The target is a DUF2500 family protein from Erysipelotrichaceae, or possibly one domain of it.

Target sequence: MKNERIEIQATLSEKKDGDYFPIPGRVPQPTQIYELHFDTETGPVILEVSAFEYDVVEVGDHGVLVYEGNKLISFGDKIKEFHM

The starting binder is a helical protein of 93 residues: SEEELRRQFRQQTQRYASDANAMVRVFINIIQDPDRYRLLRRFRERAIDLLNFVRRLARSARREGLGDSEDMRILRRLMRIIRRVLREIRRYQ

Predicted starting complex, target first:
């Protein structure tokens, strides 16, 4: 199954971070989740991102959003795609 | 079950690998930005956090007898990558 690459103009409308408090167990779990919420002409797009991507964008930022499935690829000039 | 345990370790290892990949991509972007000194301050805090999360997962894997696993090899590589990025940040401070 292949993830469709989508390119669309978007405005960052909301940034959310959530605490995740897992039941204690043998495997440590992450404690925070980061989401970016985008407004686009075809509706809202919500993507879970790394803390690194989360920190470099601000609400109101506008540009071309590129994503595949649920994975952020690039956004405007703030988050760029790098090819090896 | 032990299968569930191994699955959980693999899932978390893959999550931190994805985060480390994003860390490197964002780092390359930041050092080219004219505001790089300000951006690197917060970025450094996030990189230290990721290193500690990876170290915690590695310690737990050793405790559970997975010290020779593929997941442990990946976690050691991630620690090396994160530490290298933290060393490179010093060039901008």
């Amino acid at each position: 199954m292949k993830n469709e690459r989508i390119e669309i103009q978007a405005t960052l409308s909301e940034k959310k971070d959530g605490d995740y408090f897992p039941i204690p167990g043998r495997v440590p779990q992450p404690t925070q989740i980061y989401e970016l919420h985008f407004d686009t002409e075809t509706g809202p797009v919500i993507l879970e991102v790394s803390a690194f991507e989360y920190d470099v964008v601000e609400v109101g930022d506008h540009g071309v959003l590129v994503y595949e499935g649920n994975k952020l690829i690039s956004f405007g000039d703030k988050i760029k795609e790098f090819h090896m | 079950s032990e299968e569930e345990l191994r699955r959980q370790f693999r899932q978390q290892t893959q999550r931190y690998a994805s985060d480390a990949n994003a860390m490197v991509r964002v780092f390359i972007n930041i050092i080219q930005d004219p505001d790089r000194y300000r951006l690197l301050r917060r970025f450094r805090e996030r990189a230290i956090d990721l290193l500690n999360f990876v170290r915690r997962l590695a310690r737990s894997a050793r405790r559970e007898g997975l010290g020779d696993s593929e997941d442990m090899r990946i976690l050691r590589r991630l620690m090396r990558i994160i530490r290298r990025v933290l060393r490179e940040i010093r060039r901008y401070q």

The target's site spans a loop from Arg26 to Pro30, a short helix bearing Phe52, Glu53, Asp55 and Val56, and a tail ending at Met84. Nothing here is measured: structures and outcomes alike are computed predictions. Each step changes binder residues in the reference, the best design so far, and is compared with it.

## Step 1

Problem: On the binder's second helix, Arg46 hydrogen-bonds to target Tyr34 and forms a salt bridge with target Asp55, while Ala47 touches target Phe52. What would you expect from glutamine in place of Arg46 and proline in place of Ala47?

Solution: Expect much weaker binding, so the reference stays. Gln46 hydrogen-bonds to target Asp55, but the salt bridges from binder positions 42 and 46 disappear. Proline, lacking a backbone amide hydrogen, may distort the helix.

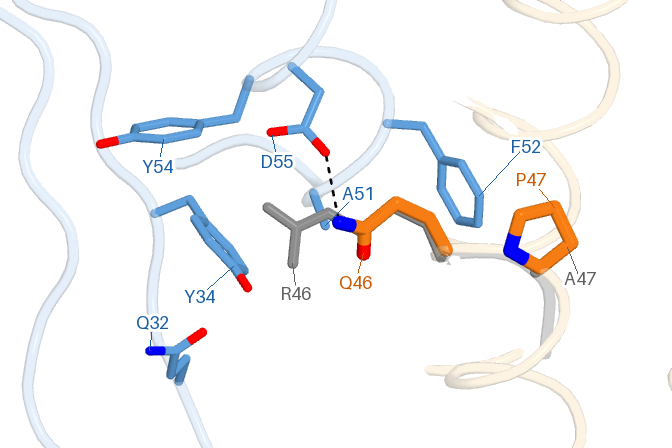
Gln46 and Pro47 near target Tyr34, Phe52 and Asp55, with old side chains gray, new ones orange and target residues blue. Only one of the repeated predictions is pictured each time, with dashes for its possible hydrogen bonds; a bond that most other predictions lack is treated as absent in the text.

## Step 2

Problem: Arg46 pairs with target Asp55, while Leu57 and Ser60 rest against target Pro28. Are lysine, glutamine and glycine in their respective places harmful or helpful?

Solution: Harmful, the prediction suggests. Lys46 keeps only target Phe52, and Gly60 scarcely reaches the loop. Flexible glycine may also loosen the helix.

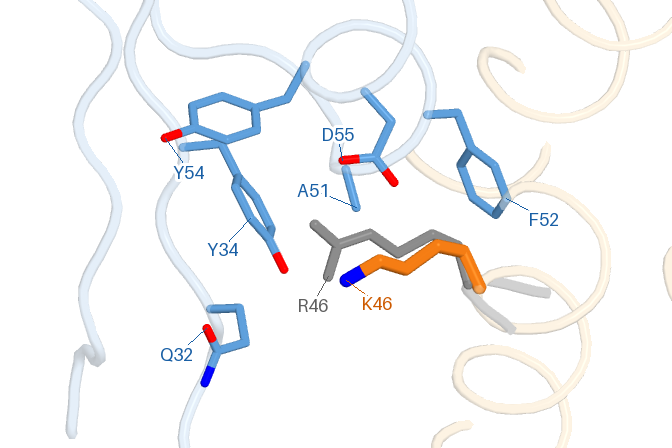
Lysine in place of Arg46, near target Tyr34, Phe52 and Asp55.

## Step 3

Problem: Ile28, on the first helix, touches target Phe82, and Leu57 touches target Pro28. Is leucine in place of Ile28, with histidine in place of Leu57, deleterious to binding?

Solution: No, it is predicted to be neutral, and neutral changes are not kept. Leu28 preserves its contact, probably because it is similarly hydrophobic, while His57 grazes target Gln29.

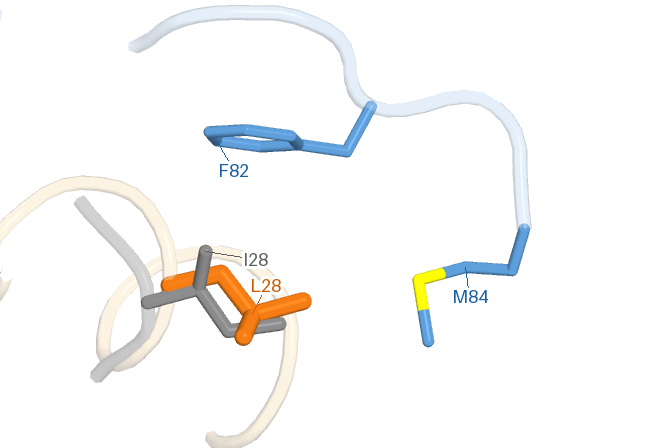
Leucine in place of Ile28, near target Phe82 and Met84.

## Step 4

Problem: Leu5 and Phe9 lie against target Arg26 and Val27, and Val26 against target Phe52 and Glu53. What would you expect from arginine in place of Leu5, tryptophan in place of Phe9 and alanine in place of Val26?

Solution: Expect far weaker binding. All three positions lose firm contact, and binder Glu2 loses its salt bridge to target Arg26. The first helix's loosened hold on the loop is a likely cause.

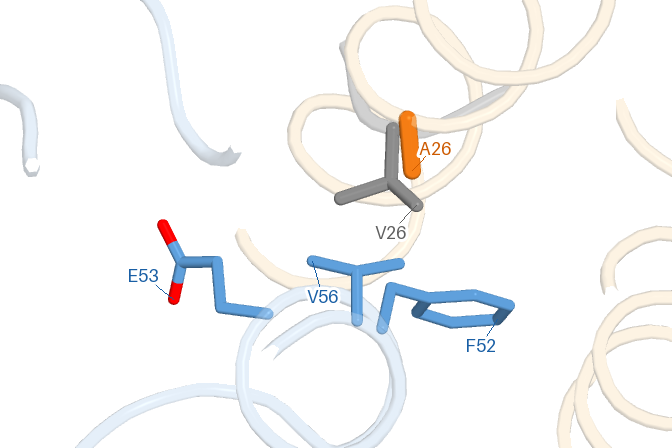
Alanine in place of Val26, near target Phe52, Glu53 and Val56.

## Step 5

Problem: On the first helix, Arg15 touches target Pro30 and Met23 touches target Phe52. Is tyrosine in place of Arg15, with valine in place of Met23, harmful or helpful?

Solution: Very harmful, as modelled. Tyr15 merely brushes target Glu48, while Val23 keeps its partner. The lost loop contact or valine's poor fit to helices could be responsible.

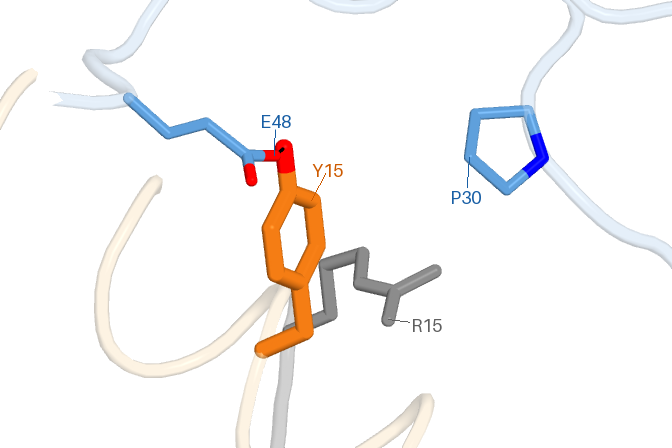
Tyrosine in place of Arg15, near target Pro30 and Glu48.

## Step 6

Problem: On the second helix, Phe43 touches target Phe52, and Phe53 grazes target Thr31. Is leucine in place of Phe43, with isoleucine in place of Phe53, deleterious?

Solution: No, the computed effect is neutral. Ile53 has no lasting contact, but Leu43 still meets target Phe52, suggesting that position 43 needs no ring.

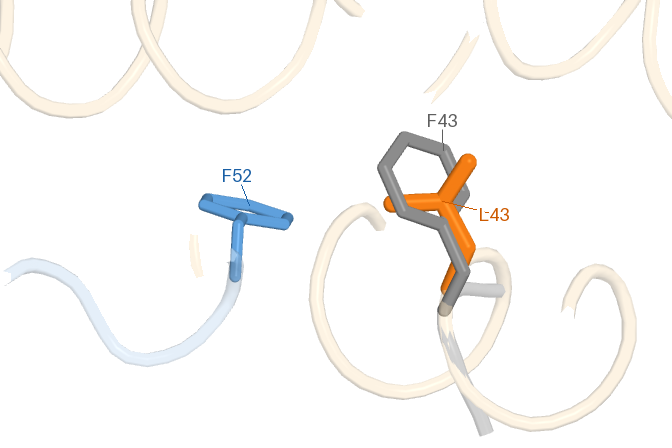
Leucine in place of Phe43, beside target Phe52.

## Step 7

Problem: Asn29, late in the first helix, hydrogen-bonds to the backbone of target Lys78, and Ser60 touches target Pro28. What would you expect from tyrosine in place of Asn29 and alanine in place of Ser60?

Solution: Expect stronger binding, probably; this becomes the reference. Tyr29 lies against target Val56 and Lys78, Ala60 keeps its contact, and binder Arg25 gains a hydrogen bond to the backbone of target Lys80. The ring may cover more nonpolar surface and alanine may steady the helix, but their shares cannot be separated.

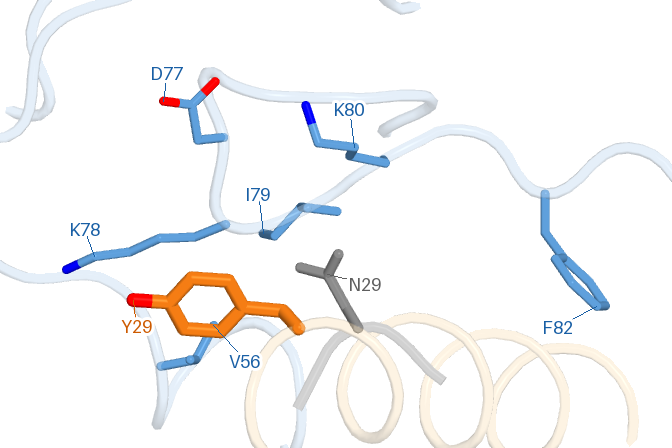
Tyrosine in place of Asn29, near target Val56, Lys78 and Lys80.

## Step 8

Problem: Leu5 touches target Arg26, Asp19 grazes target Ser50 and Phe52, and Ala47 touches target Phe52. Are tryptophan, glutamate and valine in their respective places harmful or helpful?

Solution: Severely harmful, by prediction. All three contact the target, but binder Phe9 and Arg15 lose the loop, and Arg25 loses its new hydrogen bond. Added bulk may shift the binder.

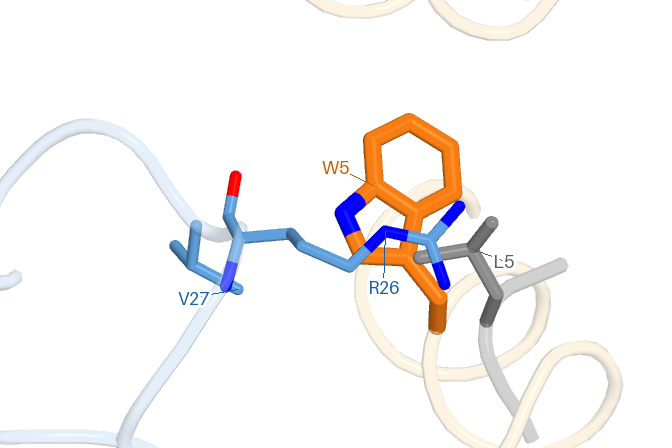
Tryptophan in place of Leu5, near target Arg26 and Val27, with the old binder laid onto the new pose.

## Step 9

Problem: Asp19 and Leu57 touch the target only lightly, while Glu64 forms a salt bridge with target Arg26. Are asparagine, alanine and lysine in their respective places deleterious?

Solution: Yes, predicted binding falls sharply. Asn19 remains marginal, and Ala57 and Lys64 make no lasting contact. Lysine plausibly turns attraction to the target's arginine into repulsion.

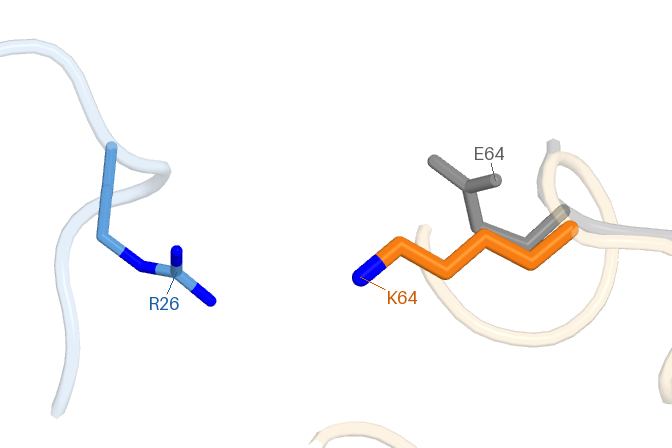
Lysine in place of Glu64, near target Arg26.

## Step 10

Problem: Tyr16 grazes target Pro30, Met23 touches target Phe52, and Arg56 touches target Pro28. What would you expect from glycine, phenylalanine and glutamine in their respective places?

Solution: Expect weaker binding, likely. Phe23 and Gln56 keep their partners, but Gly16 has none, and binder Tyr29 leaves target Val56. Glycine may destabilize the first helix.

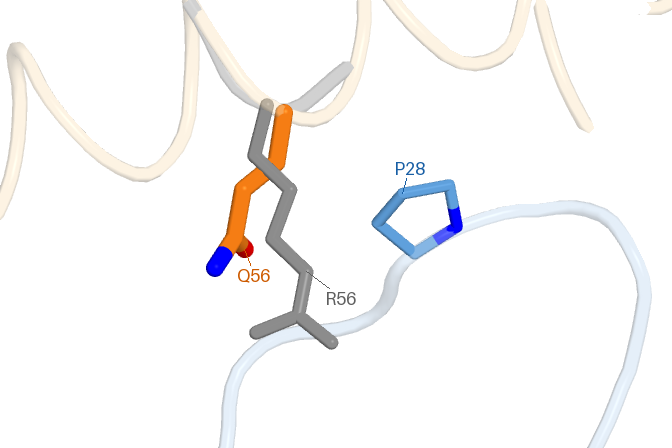
Glutamine in place of Arg56, beside target Pro28.

## Step 11

Problem: Arg25 pairs with target Glu53 and holds the tail, while Leu50 touches target Phe52. Is tryptophan in place of Arg25, with glutamine in place of Leu50, harmful or helpful?

Solution: Harmful, in the model. Trp25 lies along the tail without the salt bridge or backbone hydrogen bond. Polar Gln50 still meets target Phe52 but probably suits that ring less well.

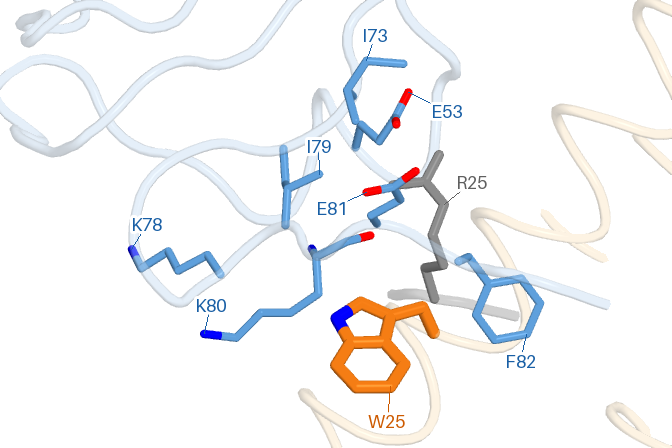
Tryptophan in place of Arg25, near target Glu53, Ile79, Lys80 and Phe82.

## Step 12

Problem: Arg25 links the target's helix and tail, and Val26 sits against target Phe52, Glu53 and Val56. Is tyrosine in place of Arg25, with lysine in place of Val26, deleterious?

Solution: Yes, it is predicted to be highly deleterious. Tyr25 retains only target Phe82, Lys26 only target Val56, and binder Tyr29 loses its contacts. Two long side chains, one charged, may crowd this patch.

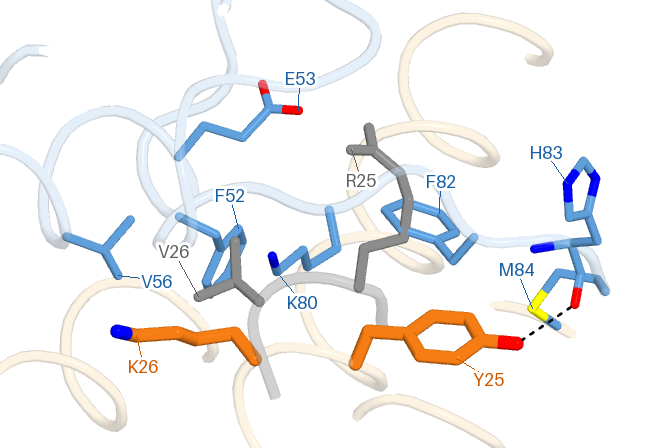
Tyr25 and Lys26, near target Glu53, Val56 and Phe82.

## Step 13

Problem: Val26 and Phe43 both border target Phe52. What would you expect from alanine in place of Val26 and histidine in place of Phe43?

Solution: Expect roughly unchanged binding. Both still reach that ring. Ala26 gives up target Glu53 and Val56, but binder Ile30 picks up the latter, perhaps compensating.

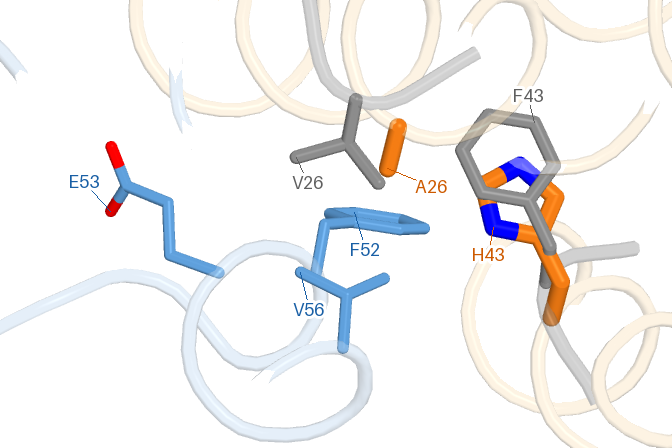
Ala26 and His43, near target Phe52, Glu53 and Val56.

## Step 14

Problem: Ala22 touches target Glu53, Ile28 target Phe82, and Arg56 target Pro28. Are valine, lysine and tyrosine in their respective places harmful or helpful?

Solution: Very harmful, the prediction indicates. Lys28 keeps its partner, while Tyr56 hardly does. Val22 meets target Ser50 and Glu53, and binder Arg25 and Val26 lose that glutamate, which suggests crowding.

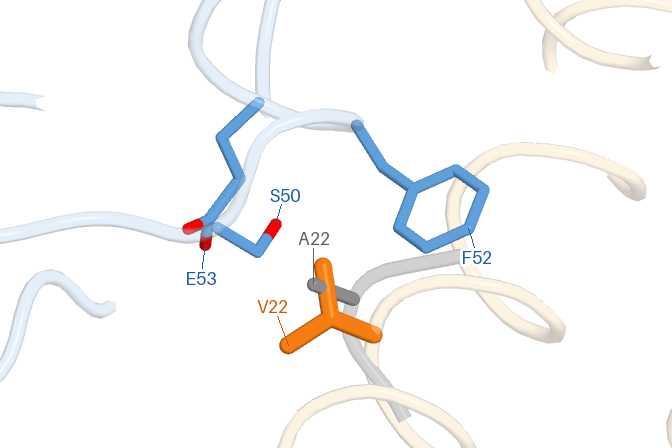
Valine in place of Ala22, near target Ser50, Phe52 and Glu53.

## Step 15

Problem: Asn21 grazes target Phe82, Arg25 bonds to target Glu53 and Lys80, and Arg77, on the third helix, has no lasting contact. Are glutamate, serine and phenylalanine in their respective places deleterious?

Solution: No; they are predicted to be advantageous, and this becomes the reference. Glu21 hydrogen-bonds to the backbone of target Met84, and binder Phe77, Ala20 and Ile81 gather around that methionine. Ser25 keeps the backbone bond to target Lys80. Enclosing the tail's hydrophobic end may outweigh the lost salt bridge.

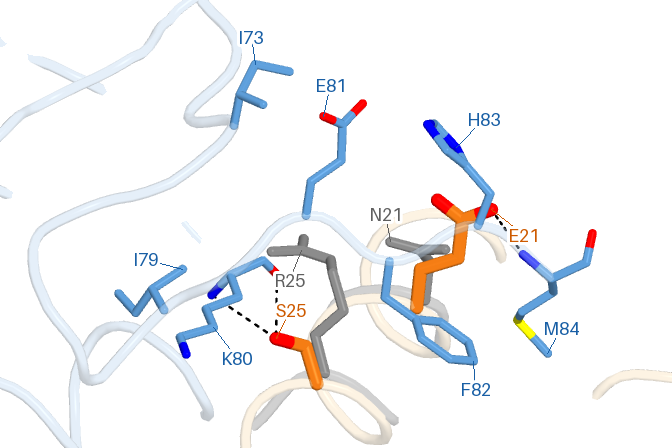
Ser25 and Glu21, near target Lys80, Phe82 and Met84.

## Step 16

Problem: Ile28 touches target Phe82, and Arg46 bonds to target Tyr34 and Asp55. What would you expect from leucine in place of Ile28 and phenylalanine in place of Arg46?

Solution: Expect about the same binding. Leu28 loses contact, while Phe46 covers target Ala51, Phe52 and Asp55. Covering this surface may matter more than arginine's polar bonds.

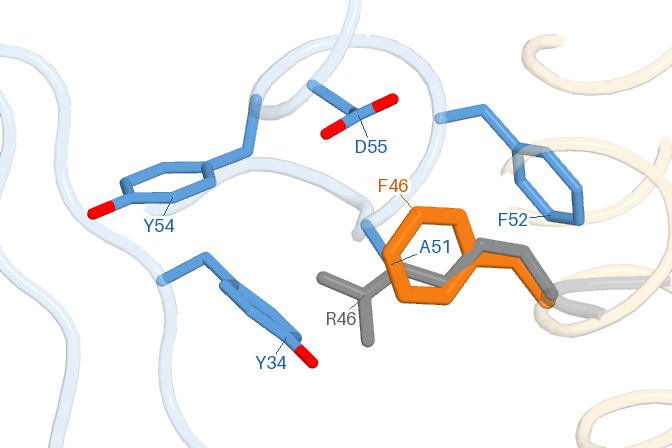
Phenylalanine in place of Arg46, near target Ala51, Phe52 and Asp55.

## Step 17

Problem: Ser25 hydrogen-bonds to target Lys80, and Phe43 touches target Phe52. Is aspartate in place of Ser25, with tyrosine in place of Phe43, harmful or helpful?

Solution: Harmful, as computed. Tyr43 keeps its contact. Asp25 bonds to the backbone of target Phe82 but sits near target Glu53, and binder Ala20, Glu21 and Phe77 no longer enclose target Met84. Repulsion between the acids may displace the tail.

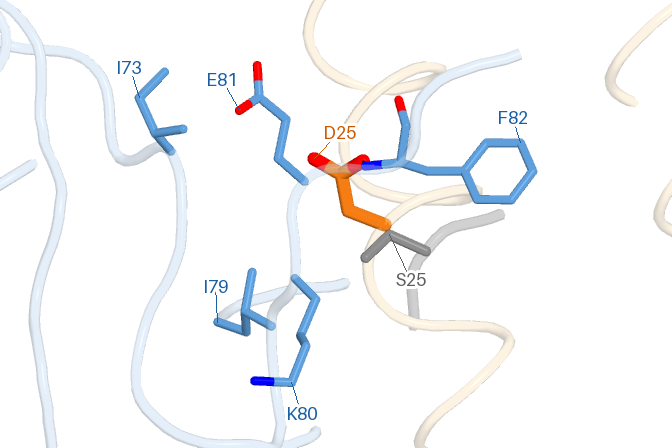
Aspartate in place of Ser25, near target Lys80 and Phe82.

## Step 18

Problem: Arg42 and Arg46 both form salt bridges with target Asp55. Is lysine in place of Arg42, with glutamine in place of Arg46, deleterious?

Solution: No, it is predicted to be neutral. Both bridges go, but Gln46 hydrogen-bonds to target Asp55 and the backbone of target Ala51, perhaps compensating. This points to proline as the likelier culprit in step 1.

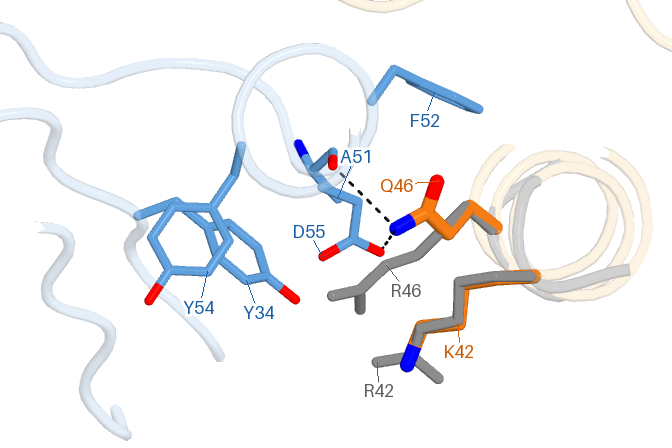
Gln46 and Lys42, near target Ala51, Phe52 and Asp55.

## What the predictions favor

The best design comes from step 15 and carries Glu21, Ser25, Tyr29, Ala60 and Phe77: SEEELRRQFRQQTQRYASDAEAMVSVFIYIIQDPDRYRLLRRFRERAIDLLNFVRRLARAARREGLGDSEDMRILRFLMRIIRRVLREIRRYQ

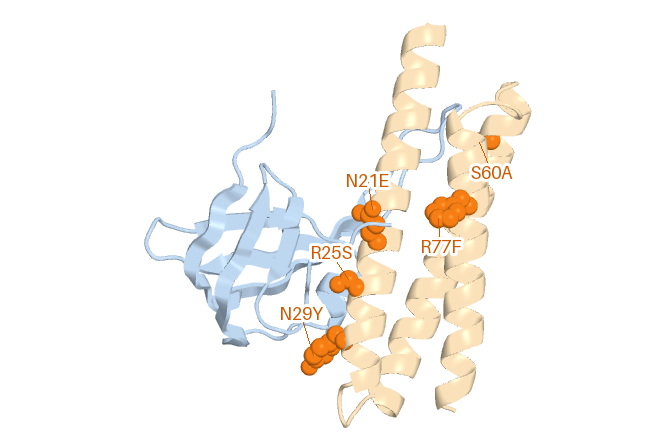
The final complex, target pale blue and binder pale orange, with side chains that differ from the start as orange spheres.

The predictions favor a binder that holds the target's loop, helix and tail together, though grouped changes leave individual roles inferred. At the loop, they favor hydrophobic binder Leu5 and Phe9, the long Arg15, small Ala60, and acidic Glu64 facing target Arg26.

At the helix, they favor nonpolar binder Met23, Val26 and Leu50 around target Phe52, with small side chains at 22 and 47. Position 43 accepts leucine or histidine, and 46 accepts glutamine or phenylalanine, both still covering target Ala51, Phe52 and Asp55.

At the tail, they favor tyrosine at binder position 29, a small, neutral hydrogen bonder at 25, and Glu21 with hydrophobic Phe77 around target Met84.

They disfavor designs with proline or glycine within the helices, extra bulk at 22 or 47, lysine at 26 or 64, or an aromatic or acidic side chain at 25.